# A minibinder against a bacterial nucleotidyltransferase

The starting design was a helical minibinder of 68 residues, lying across the helices of a nucleotidyltransferase from candidate-phyla bacteria.

Target sequence, possibly one domain of the protein: MVKDKLRIKDILNSIHNIGVFLEGKYYEDLEGSMLLKSAVMAQLMIIGEAAKNVSEKTKEKYEDIEWKKASSMRDILIHEYFGVEWEIVWDTIKEDLPILEAKLQEIYEETSNDKD

Starting binder: MSPLEQRLIDKAFDEAREFVEEHAVQAENPKRAIMLIAANLLYHYAIENGLSEDEAKELVEYAKRKHQ

From the binder's first helix, Phe19 nestled among target Phe21, Leu35, Leu36 and Ala39. In the following loop, Val25 and Gln26 met the target helix bearing Asn13, His16 and Asn17. The binder's second helix ran from a salt bridge with target Glu49, across target Ser38, to target Met34 and Tyr81. All structures and binding effects described here were computed, not measured.

Each round edited the incumbent, the best binder so far.

## The second helix and the loop before it

Round 1 made Tyr43Phe, which was predicted to be advantageous. The second-helix tyrosine had rested against target Tyr81, whereas phenylalanine reached both Tyr81 and Phe82, and binder Glu53 also met target Phe82. Losing the hydroxyl may have helped the ring settle against this aromatic pair. The variant became the incumbent.

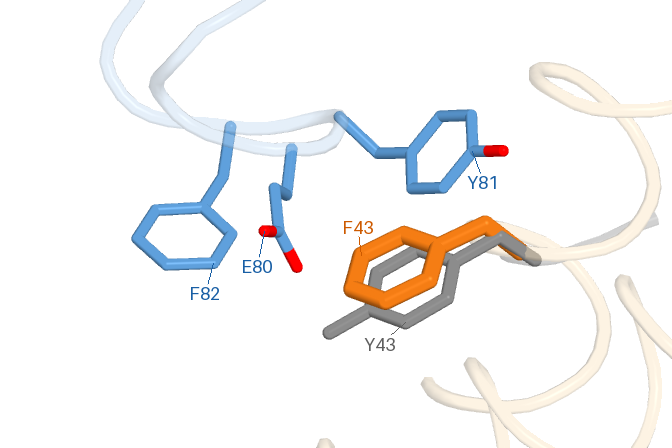
Tyr43Phe beside target Tyr81 and Phe82, with the old side chain gray, the new one orange and target residues blue. Throughout, dashed lines are the polar contacts of just the one model drawn; the text counts only contacts that most of the models share.

Round 2 combined Leu41Arg and His44Ala, and was predicted to be severely damaging. Binder Leu41 had covered target Met34, Leu35 and Ser38, while binder His44 touched target Met34 and hydrogen-bonded to the Tyr81 backbone. The variant could not be placed reliably and was dropped. A charge on a greasy patch, the lost histidine, or both could be responsible.

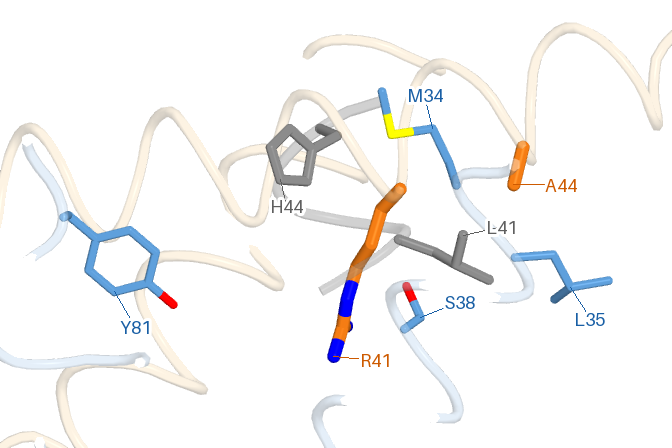
Leu41Arg and His44Ala with target Met34, Leu35, Ser38 and Tyr81.

In round 3, Ile37Leu with Ala39Asp was predicted to be tolerated. Leucine lay against target Ser38 and Ala39 as isoleucine had, and the aspartate found no lasting partner. Elsewhere, gained contacts with target Asp10 and Met34 may have offset losses at Val20 and Met45. The incumbent stayed.

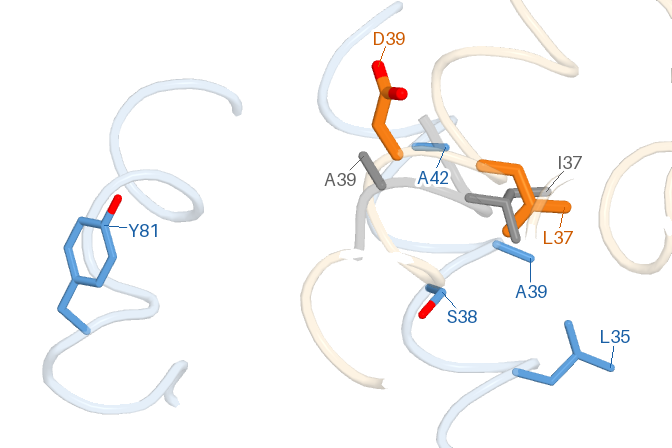
Ile37Leu and Ala39Asp near target Ser38, Ala39 and Tyr81.

Round 4 paired Ala27Gly with Ile37Ala, giving what was expected to be a stronger binder. Loop position 27 only grazed target Asn13 before and after. Binder Ala37 kept contact with target Ser38 but no longer reached Ala39. Less bulk may have eased the helix's fit, or glycine may have relaxed the loop. Both edits were carried forward.

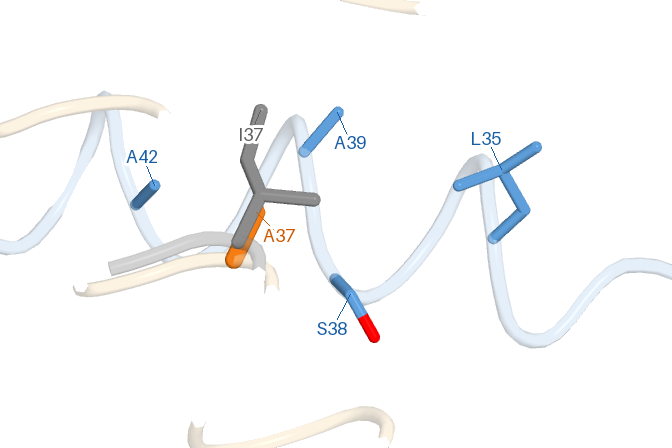
Ile37Ala facing target Ser38, Ala39 and Ala42.

Asn29Gln and Ala33Ser, in round 5, were predicted to be tolerated. Loop position 29, previously without a steady partner, now hydrogen-bonded to target Ser14 and the Asp10 backbone and touched Ile46. Binder Ser33 bonded to target Gln43. New hydrogen bonds often only replace those made with water, which may explain the lack of gain. Neither edit was kept.

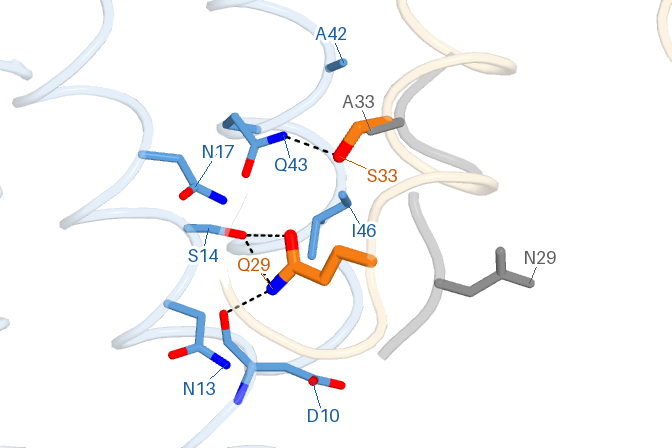
Asn29Gln and Ala33Ser with target Asp10, Ser14, Gln43 and Ile46.

## Around target Ser38 and Phe21

Round 6 introduced His23Gly and Asn40His, and the variant was expected to be a weaker binder. Glycine removed the first helix's histidine contact with target Phe21 and merely brushed Val20. On the second helix, His40 preserved asparagine's hydrogen bond to target Ser38 and its contact with Met41. Suspicion therefore fell on the glycine, and the incumbent stood.

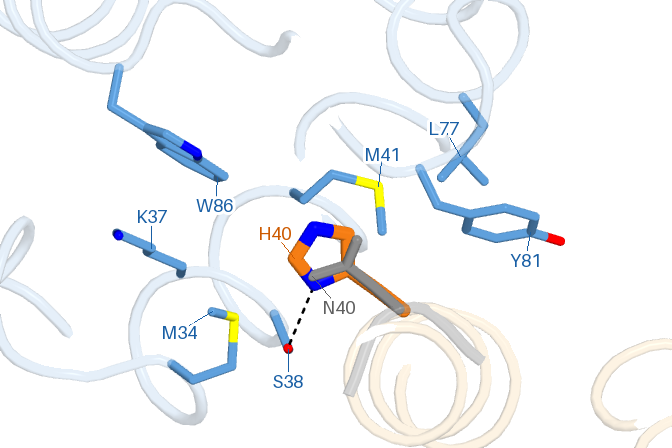
Asn40His among target Met34, Ser38, Met41 and Tyr81.

Round 7 made Ala33Ser alone, which was predicted to be tolerated. Alanine had skimmed target Ala42, Gln43 and Ile46, and serine again hydrogen-bonded to Gln43. The bond brought no evident benefit, and the edit was not retained.

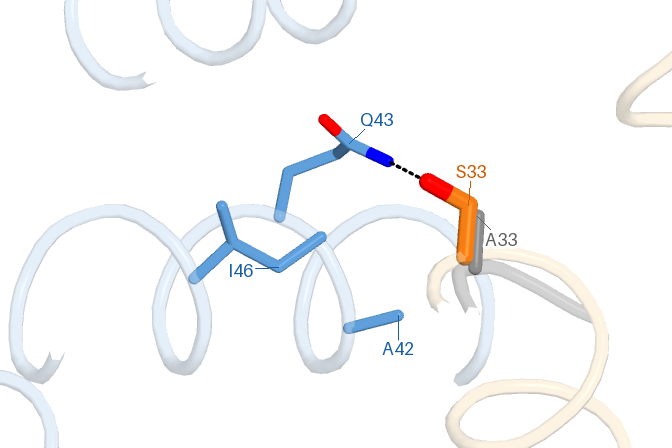
Ala33Ser beside target Ala42, Gln43 and Ile46.

Asn40His by itself, in round 8, was also predicted to be tolerated and was not kept. The hydrogen bond to target Ser38 and the packing against Met41 both survived. This pointed to His23Gly as the liability in round 6, perhaps through lost ring packing or glycine's tendency to loosen helices.

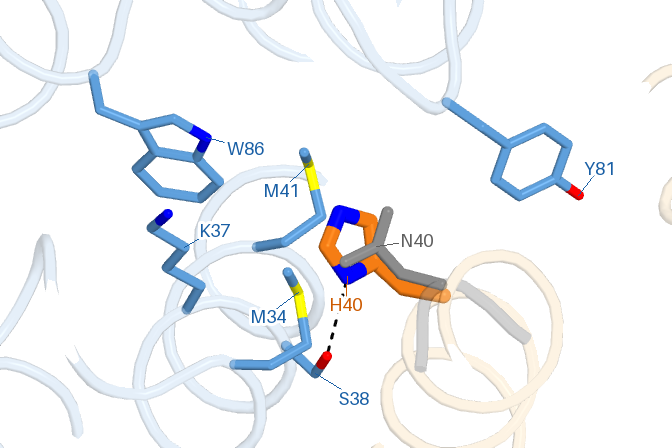
Asn40His with target Ser38 and Met41.

Round 9 tried Ala37Asp, which was predicted to be highly damaging. Where alanine had simply touched target Ser38, aspartate hydrogen-bonded to it and reached Ala39. However, binder Asn40 shifted its bond to the backbone of target Ser38, binder His44 lost its bond to target Tyr81, and binder Gln26 left target Asn13. Burying a carboxylate probably cost more than the new bonds repaid. Alanine stayed.

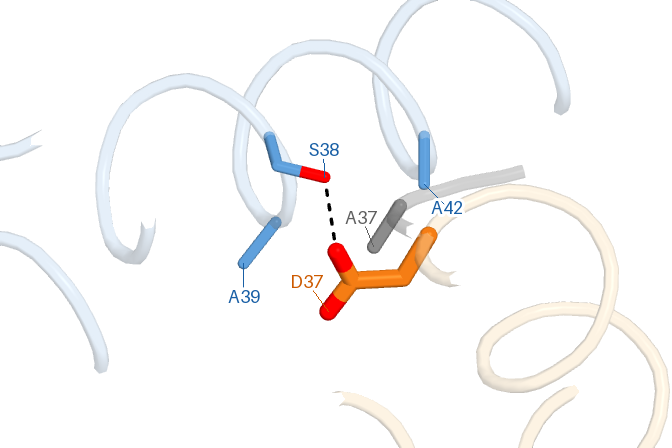
Ala37Asp against target Ser38, Ala39 and Ala42.

Round 10 joined Ala37Ile to His44Asn, and a much weaker binder was expected. Isoleucine regained target Ala39, while asparagine still touched target Met34 but lacked the bond to the Tyr81 backbone. Renewed crowding and the missing bond were both plausible causes, and could not be separated. The pair was discarded.

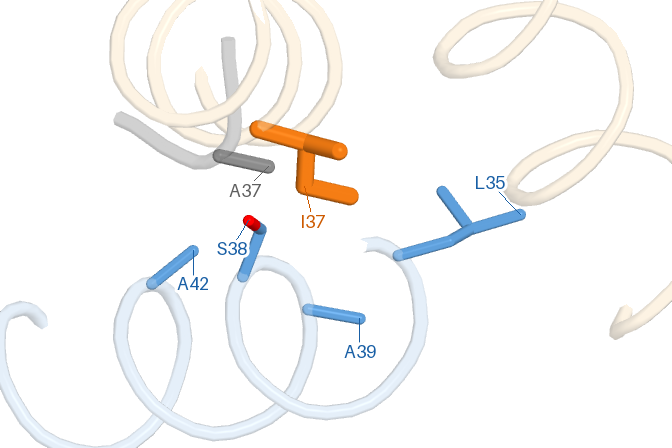
Ala37Ile near target Leu35, Ser38 and Ala39.

In round 11, Phe19Trp with Ala37Arg was predicted to be severely damaging. Binder Phe19 had filled the hydrophobic patch around target Phe21 and Leu35, and Ala37 had sat against target Ser38. No dependable bound arrangement emerged with the larger side chains, so overcrowding or buried charge remained conjecture. The incumbent was unchanged.

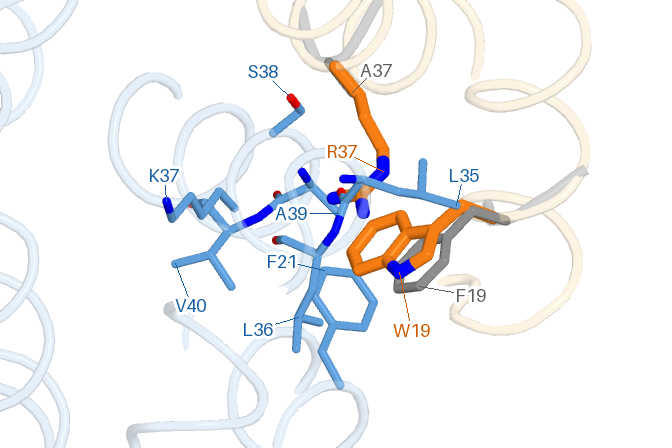
Phe19Trp and Ala37Arg laid onto the earlier design's pose, with target Phe21, Leu35, Leu36, Ser38 and Ala39.

## The edge from target Asn13 to Glu49

Round 12 made Gln26Val, an edit predicted to be tolerated. Like glutamine, valine leaned on target Asn13 and His16, and the backbone hydrogen bond with Asn17 persisted. A polar side chain seemed unnecessary at this loop position, but the incumbent kept its glutamine.

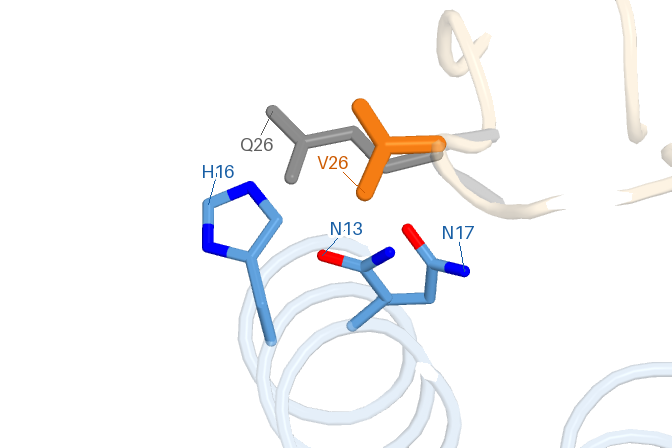
Gln26Val beside target Asn13, His16 and Asn17.

Arg32Lys, in round 13, was predicted to be tolerated as well. Early in the second helix, lysine maintained the salt bridge to target Glu49 while its packing moved from Glu49 to Ile46. Either positive side chain apparently served, and arginine remained.

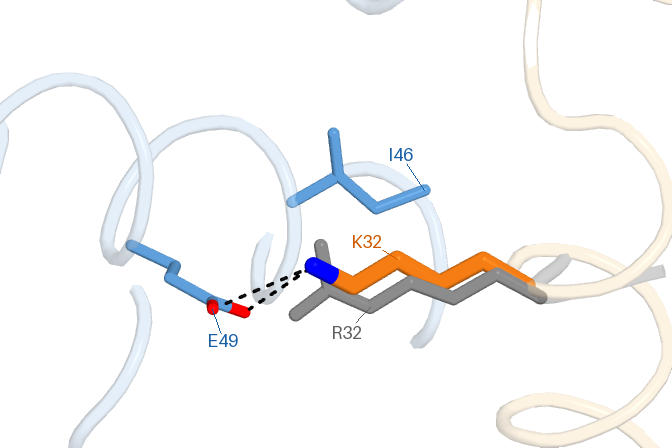
Arg32Lys with target Ile46 and Glu49.

## The aromatic patches and their surroundings

Round 14 combined Phe19His and Phe43Val, and the result was expected to be a far weaker binder. One phenylalanine had occupied the target's Phe21 patch, and the other had met target Tyr81 and Phe82. The variant had no trustworthy placement and was set aside. A polar ring at one site and a shorter side chain at the other could each have undermined hydrophobic packing.

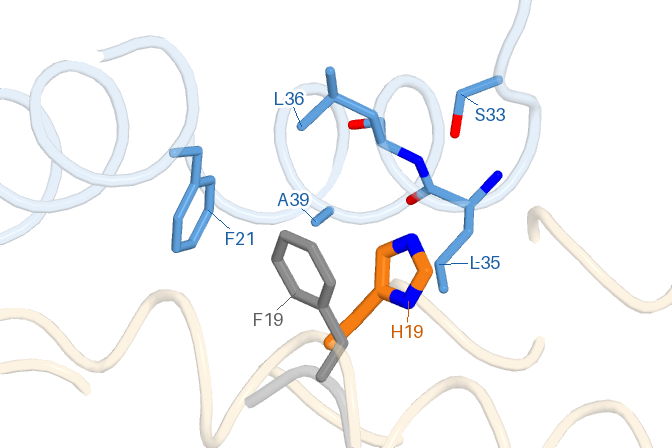
Phe19His among target Phe21, Leu35, Leu36 and Ala39.

In round 15, Phe43Tyr with Lys57Leu was predicted to be tolerated. This time tyrosine touched both target Tyr81 and Phe82, and leucine on the third helix reached Tyr81, where lysine had made no stable contact. The leucine may have compensated for reversing round 1, but it was not tested alone. Neither edit was adopted.

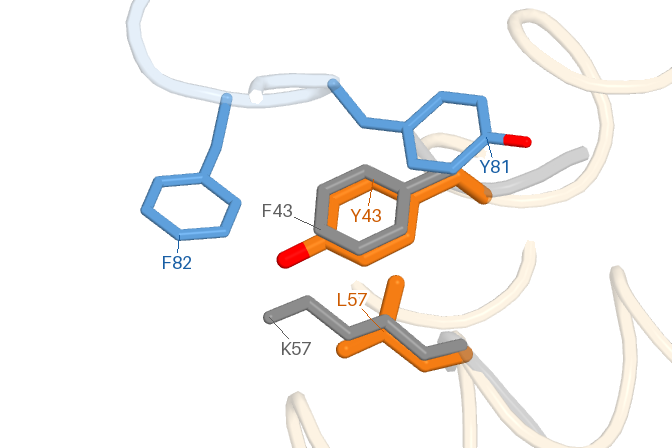
Phe43Tyr and Lys57Leu against target Tyr81 and Phe82.

Glu15Tyr and Gln26Ser came together in round 16 and were predicted to be very damaging. First-helix position 15 hardly reached target Leu35 with either residue. Serine preserved the backbone bond with target Asn17 but gave up the packing on Asn13 and His16, which valine had kept. That loss was a plausible cause, though the tyrosine could not be cleared. Both were dropped.

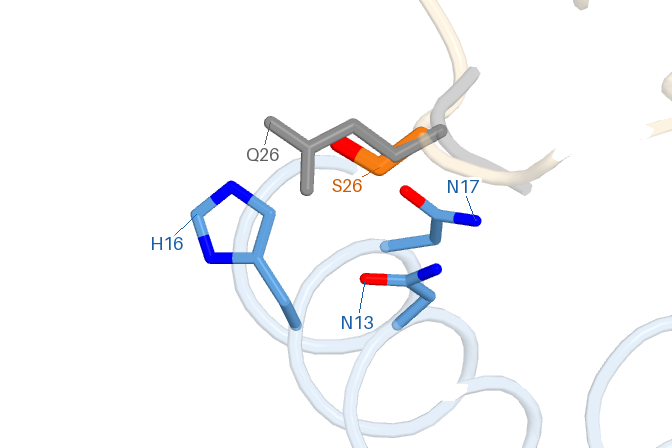
Gln26Ser near target Asn13, His16 and Asn17.

Round 17 made Asn40Pro, which was predicted to be damaging. Proline touched target Ser38, Met41 and Tyr81 but lacked asparagine's hydrogen bond to Ser38, and binder His44 lost its bond to the target Tyr81 backbone. Having no backbone amide hydrogen, proline may also have distorted the helix. Asparagine stayed.

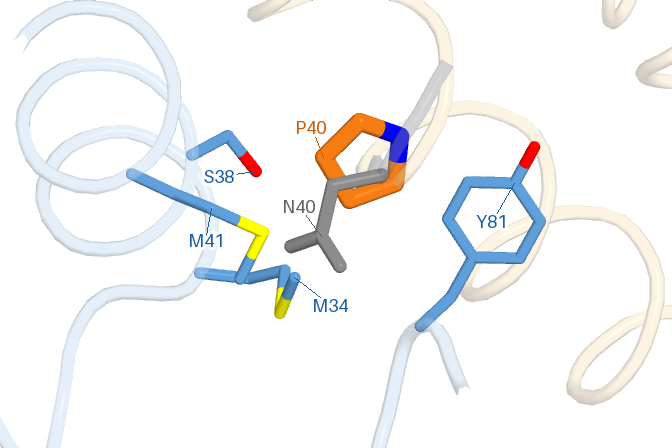
Asn40Pro with target Met34, Ser38, Met41 and Tyr81.

## The whole interface

The best design was the incumbent from round 4, carrying Ala27Gly, Ile37Ala and Tyr43Phe. It was expected to be a far stronger binder than the starting design, and its interface was modelled with confidence.

Final binder: MSPLEQRLIDKAFDEAREFVEEHAVQGENPKRAIMLAAANLLFHYAIENGLSEDEAKELVEYAKRKHQ

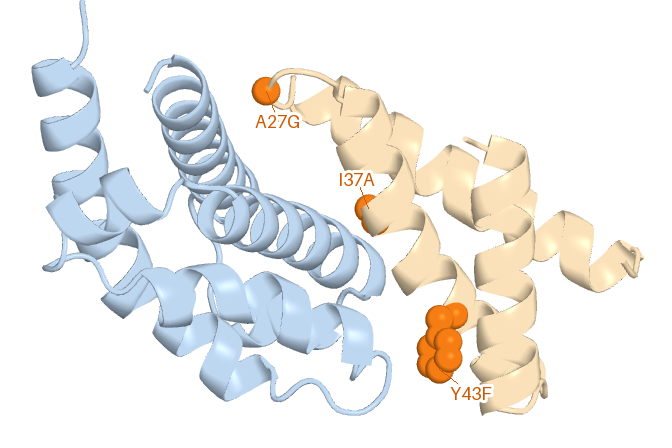
The final complex, with the target pale blue, the binder pale orange and side chains that differ from the start as orange spheres.

The predictions favored hydrophobic cover for the target's helices: binder Phe19 on the Phe21 patch, Leu41 over target Met34 and Leu35, and the unedited Leu36 over target Met45 and Ile46. Phenylalanine at binder position 43 suited target Tyr81 and Phe82. They also favored binder His23 against target Phe21, binder His44 bonded to the target Tyr81 backbone, and enough side chain at position 26 to meet target Asn13 and His16. The evidence for positions 19, 23, 41 and 44, and against serine at 26, came from paired edits.

Near target Ser38, the preferred arrangement was a small alanine at binder position 37, which arrived together with loop Gly27, and a hydrogen-bonding asparagine or histidine at 40. Arginine or lysine at 32 matched target Glu49. The predictions argued against aspartate at 37 and proline at 40 and, less directly, against arginine at 37 or 41 and glycine at 23. Extra hydrogen bonds from positions 29 and 33 brought no predicted gain.